The target was a DUF2171 domain-containing protein from Alphaproteobacteria, possibly a single domain of a longer chain. Its binding site spanned strands, a helical stretch and neighbouring loops, and the binder was a nanobody (VHH).

Target sequence: MADHDHSAIKEHMHVIGADGVHIGTVYHLDGERIKLTRADSGDGRHHYLPAGLVASVDGDTVRLSANAANAVDLFEE

Starting nanobody sequence: QVQLVESGGGLVQPGGSLRLSCAASGITIYYQPVGWYRQAPGKQRELVARSRMYRSPKYADSVKGRFTISRDNDKSTVYLQMNSLKPEDTAVYYCNIIYISIEALKITWSWGQGTQVTVSS

The predicted pose of the binder on its target:
Amino acid sequence: MADHDHSAIKEHMHVIGADGVHIGTVYHLDGERIKLTRADSGDGRHHYLPAGLVASVDGDTVRLSANAANAVDLFEE
Amino acid sequence: QVQLVESGGGLVQPGGSLRLSCAASGITIYYQPVGWYRQAPGKQRELVARSRMYRSPKYADSVKGRFTISRDNDKSTVYLQMNSLKPEDTAVYYCNIIYISIEALKITWSWGQGTQVTVSS
Repeated sequence: MADHDHSAIKEHMHVIGADGVHIGTVYHLDGERIKLTRADSGDGRHHYLPAGLVASVDGDTVRLSANAANAVDLFEE
Repeated sequence: QVQLVESGGGLVQPGGSLRLSCAASGITIYYQPVGWYRQAPGKQRELVARSRMYRSPKYADSVKGRFTISRDNDKSTVYLQMNSLKPEDTAVYYCNIIYISIEALKITWSWGQGTQVTVSS
């Protein structure tokens, strides 16, 4: 797949808010949603974030365009 | 530190109502998602309702129209009004808050101890 369609998002990457706050860890890209690992969630479940929130991917870090508090408000189950 | 204390559980007949309360201390809930989860024996803990800062509350399909989440930010308290209760609503109900730990620079989940709701004739 082309690198420019979120293909740079890989398992184990850190997901941080625009404010640098750690939100979770990538399990994998599931369509237009980022599926987070269960190990980083406080309820033991995978949570999902819209891939459209991604602002950049740099090294092993996915940075979102929203601060962590706002991103958490968008958690899908 | 952040503490959550649930209350209002009990034994109720089918069709009855209960109001759960979750009192938060050590944090102002105005900026934080606050939710109710429940766990029946042998089941995973499931989201029931979540109060959100900028959007309408989120509800599990099984409780829509029967349960209403609300908050009183001045009292740092979140409520779950449960109407038309059914035996399948029997569970321990937990409130939770997701907040930012400045020390750890990450989101953190905090849970109450739970309150038992039993719906039985």

Residues are numbered sequentially along each chain, without an antibody numbering scheme. On the target, the site included the strand from G20 to I23, the helical region from A68 to L74, and loop residues such as D19, D40, D43, F75 and E77. The starting nanobody placed CDR3 along that strand, CDR2 against target D73, and framework residues against target D43. All structures and binding effects described here came from computation, not measurement. Each variant was made from the running best, initially the starting design, and compared with it.

The first variant combined R52->M in CDR2 with I100->L and I107->L in CDR3, and was predicted to weaken binding greatly. Binder R52 had rested on target D73 and I100 on target V21, while I107 had paired backbones with target H22 and contacted I23, V72 and F75. The variant could not be placed reliably on the target, and the loss could not be assigned to any one mutation.

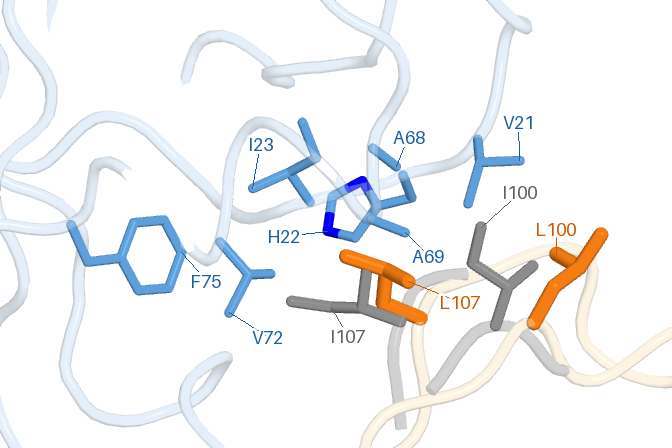
Binder I107->L and I100->L near target V21, I23, V72 and F75, with old side chains gray, new ones orange and target residues blue. The close-ups each come from a single predicted structure, whose polar contacts are dashed; a bond that most other predictions lack is treated as absent in the text.

The CDR2 mutation R50->N left predicted binding about the same. Arginine had only grazed target E77, and asparagine made no lasting contact, so there seemed to be little to lose at this stage. R50 was retained.

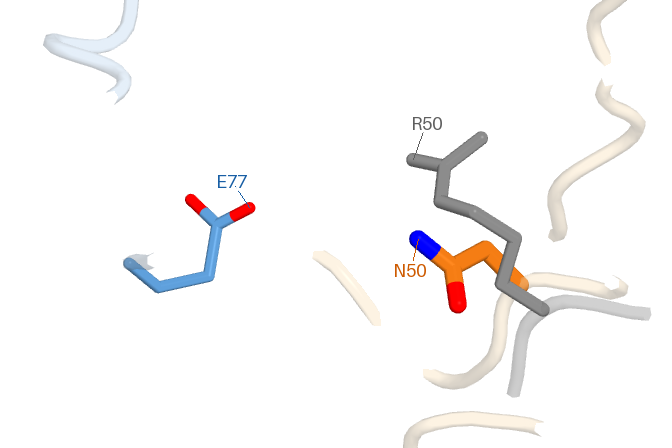
Binder R50->N beside target E77.

Y54->S, also in CDR2, made no appreciable difference to predicted binding. Tyrosine had brushed target N70 and D73, whereas the small serine hydrogen-bonded to D73. Elsewhere, binder I100 gained contact with target A69, and binder K58 lost its hydrogen bond to the backbone of target F75. These changes may have cancelled out, and the mutation was not kept.

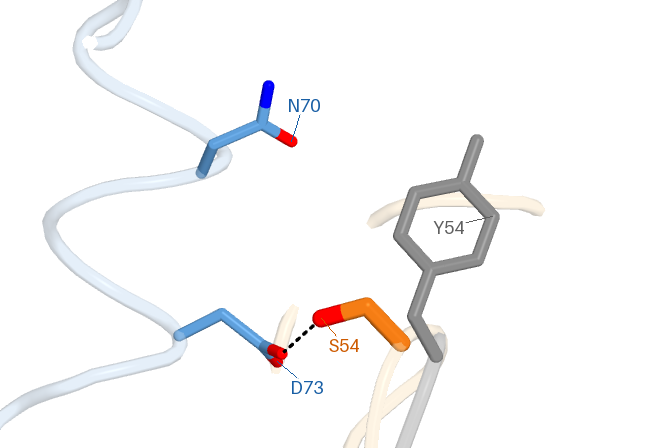
Binder Y54->S with target N70 and D73.

In CDR3, I98->L was predicted to weaken binding. Both isomers lay against target V72, and binder L105 even gained contact with target G20, so the contacts did not explain the loss. The beta-branched shape of isoleucine may simply have fitted better.

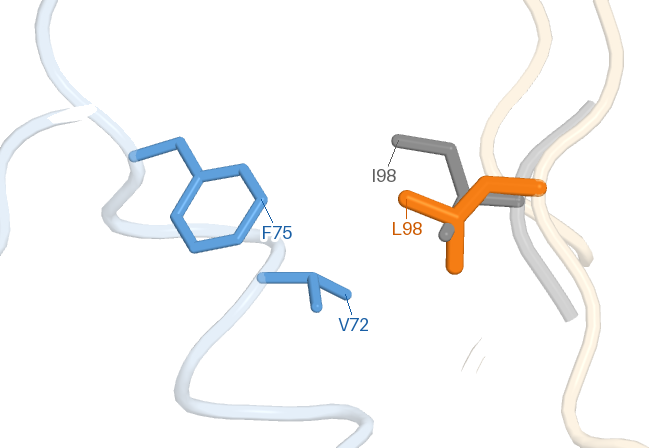
Binder I98->L next to target V72 and F75.

The CDR3 mutation K106->R was predicted to strengthen binding. Arginine kept the lysine's contact with target H22 and added a salt bridge to target D40, while binder K58 gained one to target E77. Since the charge was unchanged, the benefit plausibly came from the longer reach and broader charged group of arginine. This variant became the running best.

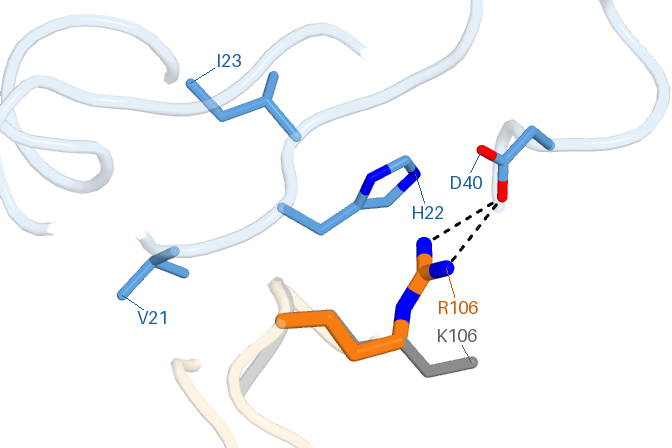
Binder K106->R with target H22 and D40.

Together, I98->F, I107->F and W109->G in CDR3 were predicted to weaken binding severely. Binder F98 reached beyond target V72 to G42 and D43, but F107 lacked the isoleucine's contacts with target I23 and F75. Binder W109 had covered target G42, D43 and H47, whereas glycine scarcely reached G42, and binder W111 lost its hydrogen bond to that residue's backbone. Removing the large indole was a likely cost, although it was not tested alone.

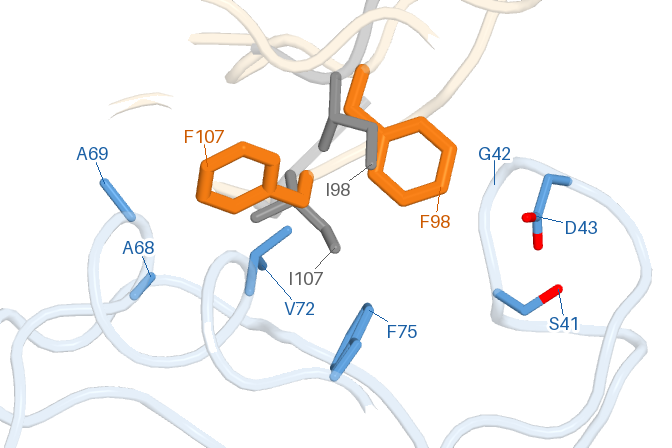
Binder I107->F and I98->F among target G42, D43, V72 and F75.

On its own, I107->M was predicted to weaken binding. Methionine preserved the backbone pairing with target H22 and the contacts with I23 and V72, and it added target V21, A68 and A69 while losing F75. Touching more residues was therefore no advantage. A compact, branched side chain reaching F75 appeared to suit this hydrophobic patch better than a long, flexible one.

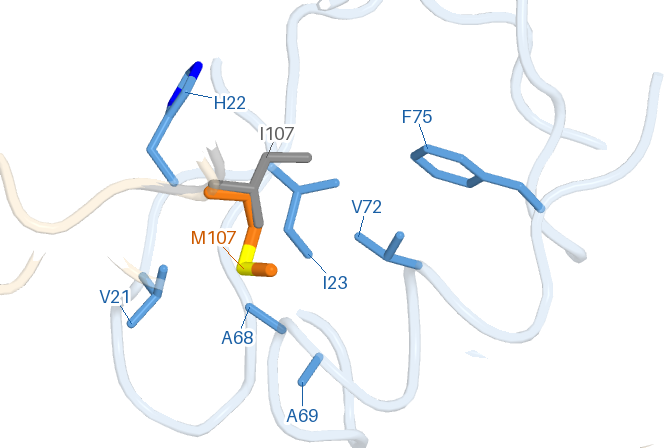
Binder I107->M amid target V21, I23, A68, A69, V72 and F75.

For R52->F in CDR2, the prediction was stronger binding. Both side chains lay against target D73, but the arginine had formed no salt bridge there, so its charge was probably dispensable. With phenylalanine, binder R50 gained a salt bridge to target D43, and binder R55 gained hydrogen bonds to the backbone of target D73 and F75. These gains apparently outweighed the loss of a backbone hydrogen bond from binder R45 to target R45 and of the bridge from binder K58 to target E77. R52->F joined K106->R in the running best.

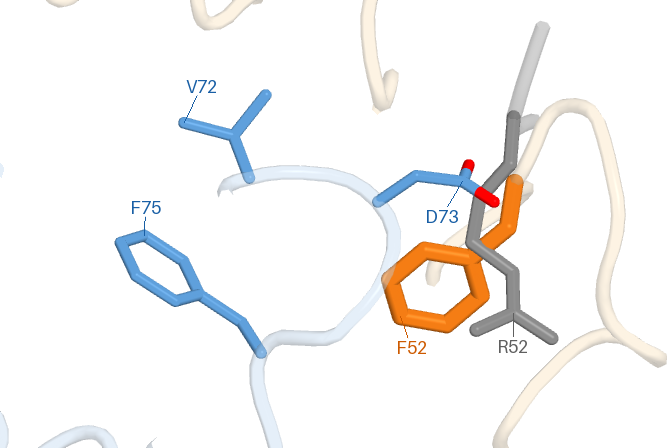
Binder R52->F beside target V72, D73 and F75.

A variant carrying F52->Y and Y54->E in CDR2 and L105->W in CDR3 was predicted to weaken binding sharply. Binder Y52 added a hydrogen bond to target N70, and W105 added one to the backbone of target G20. However, binder E54 lost the tyrosine's hold on target D73, perhaps through repulsion between the acids. The nanobody also shifted, separating its Y37 from target D43 and bringing its R45 close to the like-charged target R45. The individual effects remained unresolved.

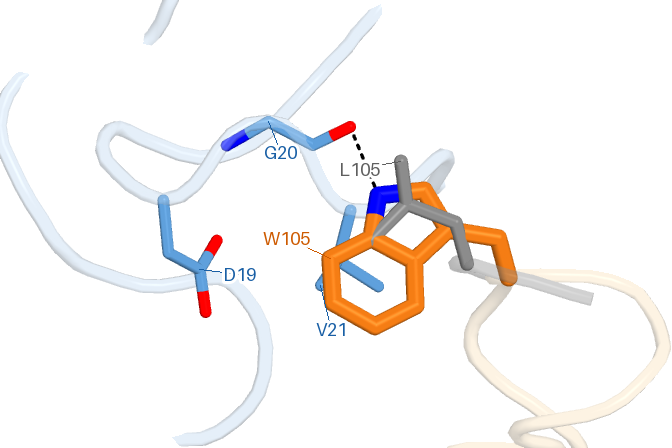
Binder L105->W with target D19, G20 and V21.

P33->L, in CDR1, was predicted to weaken binding. Proline had contacted target V72, and the larger leucine also reached A69 and D73, but the nanobody moved on the target. Binder R50 switched from target D43 to D73, Y37 lost its hydrogen bond to target D43, and M53 lost its backbone hydrogen bond to target D73. Accommodating leucine seemed to cost polar contacts elsewhere.

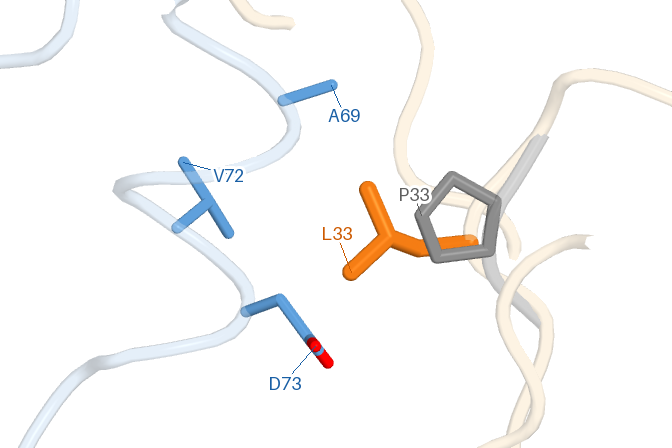
Binder P33->L near target A69, V72 and D73, with the earlier binder superimposed on the variant's pose.

With I102->R in CDR3, predicted binding was essentially unchanged. Isoleucine had made no persistent contact, whereas arginine formed a salt bridge with target D19. Such a bridge may yield little when both charges are otherwise well solvated. The running best stayed as it was.

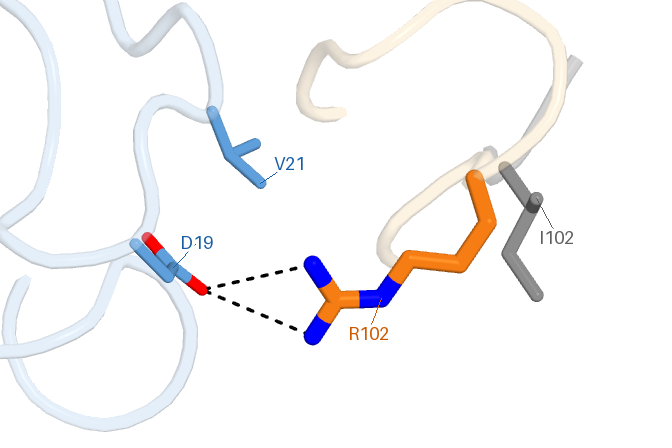
Binder I102->R with target D19 and V21.

The mutation F52->V was predicted to weaken binding markedly. Valine still touched target D73, but binder M53 and Y54 lost their backbone hydrogen bonds to it, and binder R55 came away from target L74. This suggested that the bulk of phenylalanine helped hold CDR2 in position, in a way that the short valine could not.

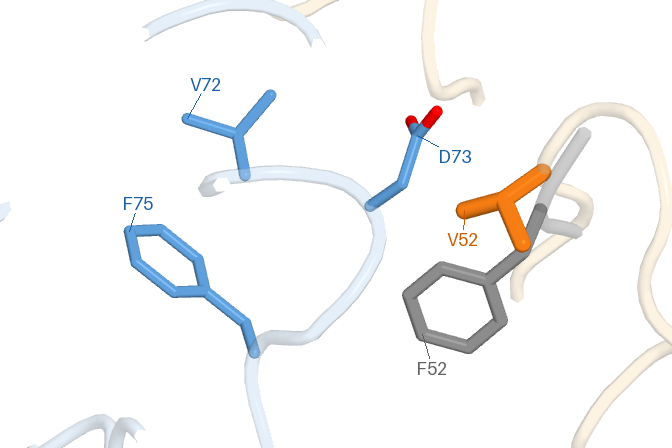
Binder F52->V near target V72, D73 and F75.

Combining P33->V, M53->V and I102->R, one in each CDR, was predicted to strengthen binding. Binder V33 contacted target D73 as well as V72, V53 kept the backbone hydrogen bond to target D73, and R102 again bridged to target D19. Binder I98 lost contact with target F75. Because I102->R alone had been neutral, the gain presumably involved one or both valines, possibly in concert with it. All three mutations entered the running best.

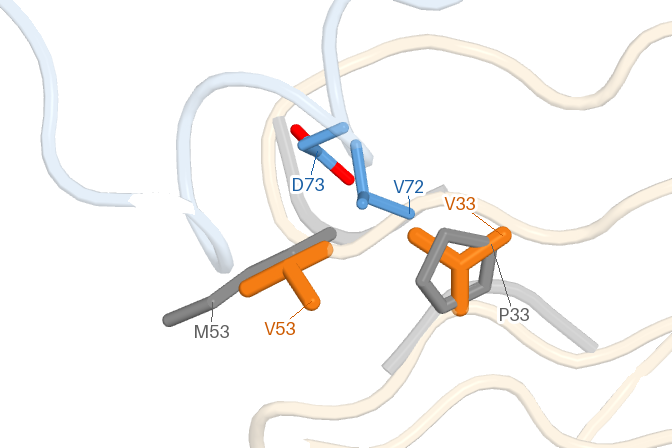
Binder P33->V and M53->V with target V72 and D73.

R55->F in CDR2 was predicted to weaken binding greatly. Arginine had hydrogen-bonded to the backbone of target D73 and F75 while lying against L74. A phenyl ring cannot donate those bonds, which probably mattered, although the variant gave no dependable bound structure in which to check.

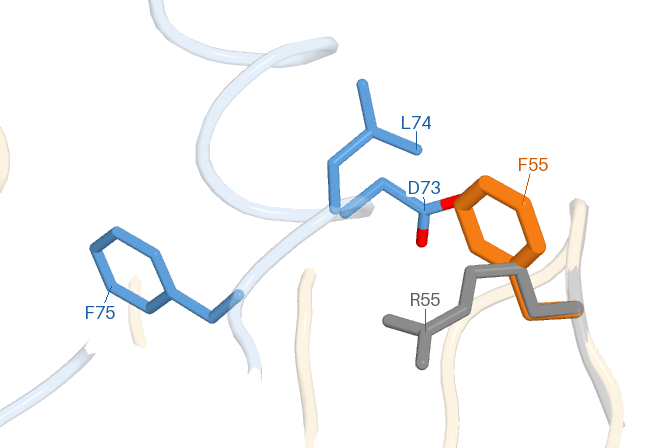
Binder R55->F near target D73, L74 and F75, with the variant superimposed on the earlier pose.

Introducing R50->F, R102->Y and R106->I led to much weaker predicted binding. The arginines had formed salt bridges, R50 with target D43 and E77, R102 with target D19, and R106 with target D40. Their replacements merely rested against target H47, V21 and H22, respectively, and binder I107 lost target F75. The collective loss of charge pairing was the likeliest explanation, though no single bridge could be blamed.

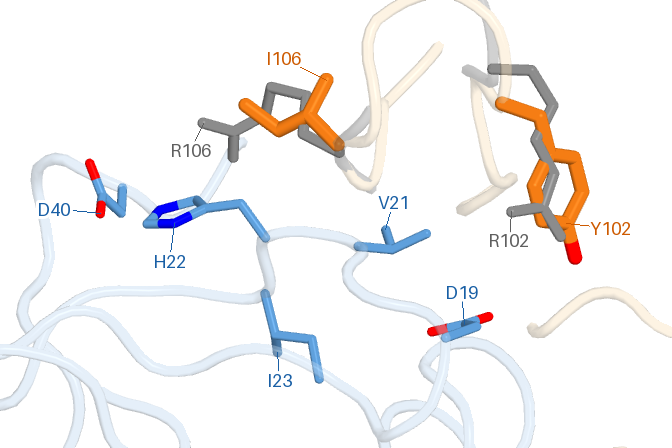
Binder R106->I and R102->Y with target D19, V21, H22 and D40.

The combination of V33->I, R55->Y and L105->V was predicted to weaken binding severely. Previously, binder V33 had contacted target V72 and D73, R55 had bonded to the target backbone, and L105 had lain on target G20 and V21. No trustworthy complex emerged for the variant. The result resembled that of R55->F, but the other mutations may also have contributed.

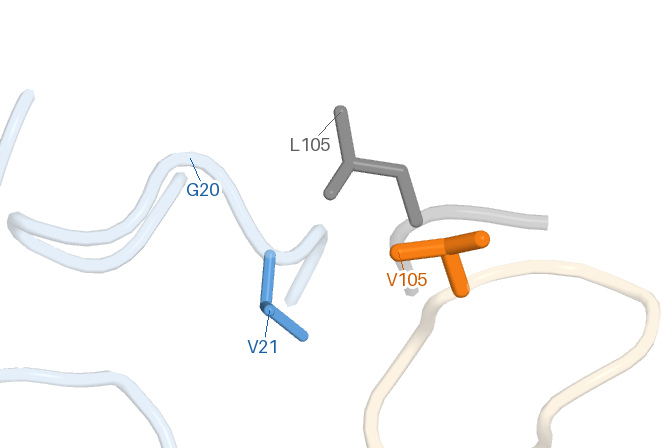
Binder L105->V beside target G20 and V21.

Predicted binding weakened drastically with the mutations that follow in the next sentence only if read together: R50->H, F52->N and I100->L. These replaced the side chains that had bridged to target D43 and E77, rested on target D73, and contacted target V21 and A68, respectively. The variant's placement was too uncertain to define new contacts. A smaller residue at position 52 was a plausible cause, given F52->V, but was not isolated here.

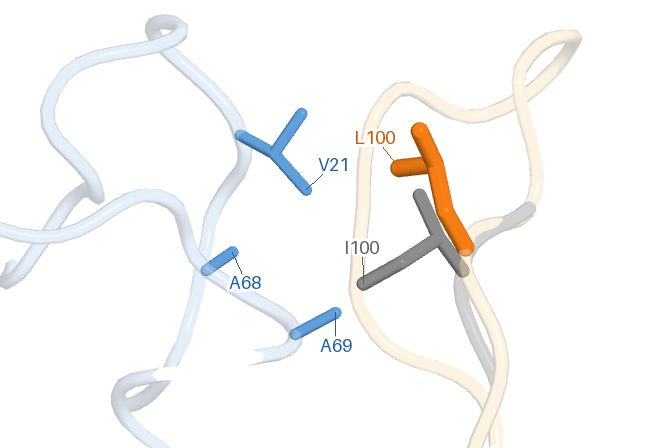
Binder I100->L near target V21, A68 and A69.

Y54->K was predicted to leave binding much as it was. Lysine made the same backbone hydrogen bond to target D73 as tyrosine and added no salt bridge. Together with the neutral serine variant, this suggested that the side chain contributed little. Y54 was retained.

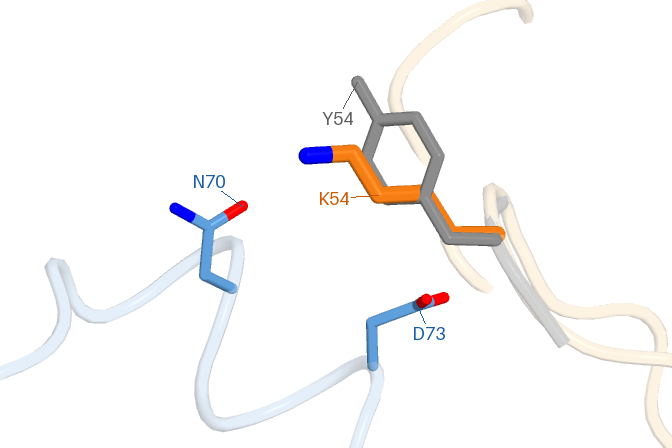
Binder Y54->K with target N70 and D73.

The best design overall carried P33->V, R52->F, M53->V, I102->R and K106->R, and was predicted to bind far more strongly than the starting nanobody.

Final nanobody sequence: QVQLVESGGGLVQPGGSLRLSCAASGITIYYQVVGWYRQAPGKQRELVARSFVYRSPKYADSVKGRFTISRDNDKSTVYLQMNSLKPEDTAVYYCNIIYISREALRITWSWGQGTQVTVSS

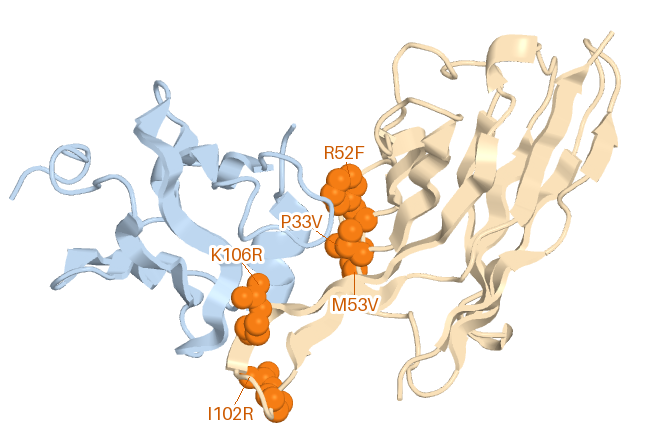
The final complex, with the target pale blue, the binder pale orange and side chains that differ from the start as orange spheres.

The predictions favored a CDR3 that paired its backbone with target H22 through L105 and I107, and presented isoleucines at 98, 100 and 107 to the hydrophobic surface around target V21, I23, V72 and F75. In the best design, binder Y37, W109 and W111 covered the target loop around D43. Around target D73, the predictions favored phenylalanine at binder position 52, backbone hydrogen bonds from positions 53 and 54, and arginine at 55 to bond to the target backbone, with a compact residue such as valine at 33. Arginines at 50, 102 and 106 matched the target's acidic loops, although only R106 showed a benefit in isolation.

The predictions disfavored leucine at binder positions 33 and 98, methionine at 107, a small side chain at 52 and an aromatic ring at 55, as well as combinations that removed W109 or the salt-bridging arginines. Extra contacts did not pay when they displaced the nanobody or broke its hydrogen bonds to target D43 and D73.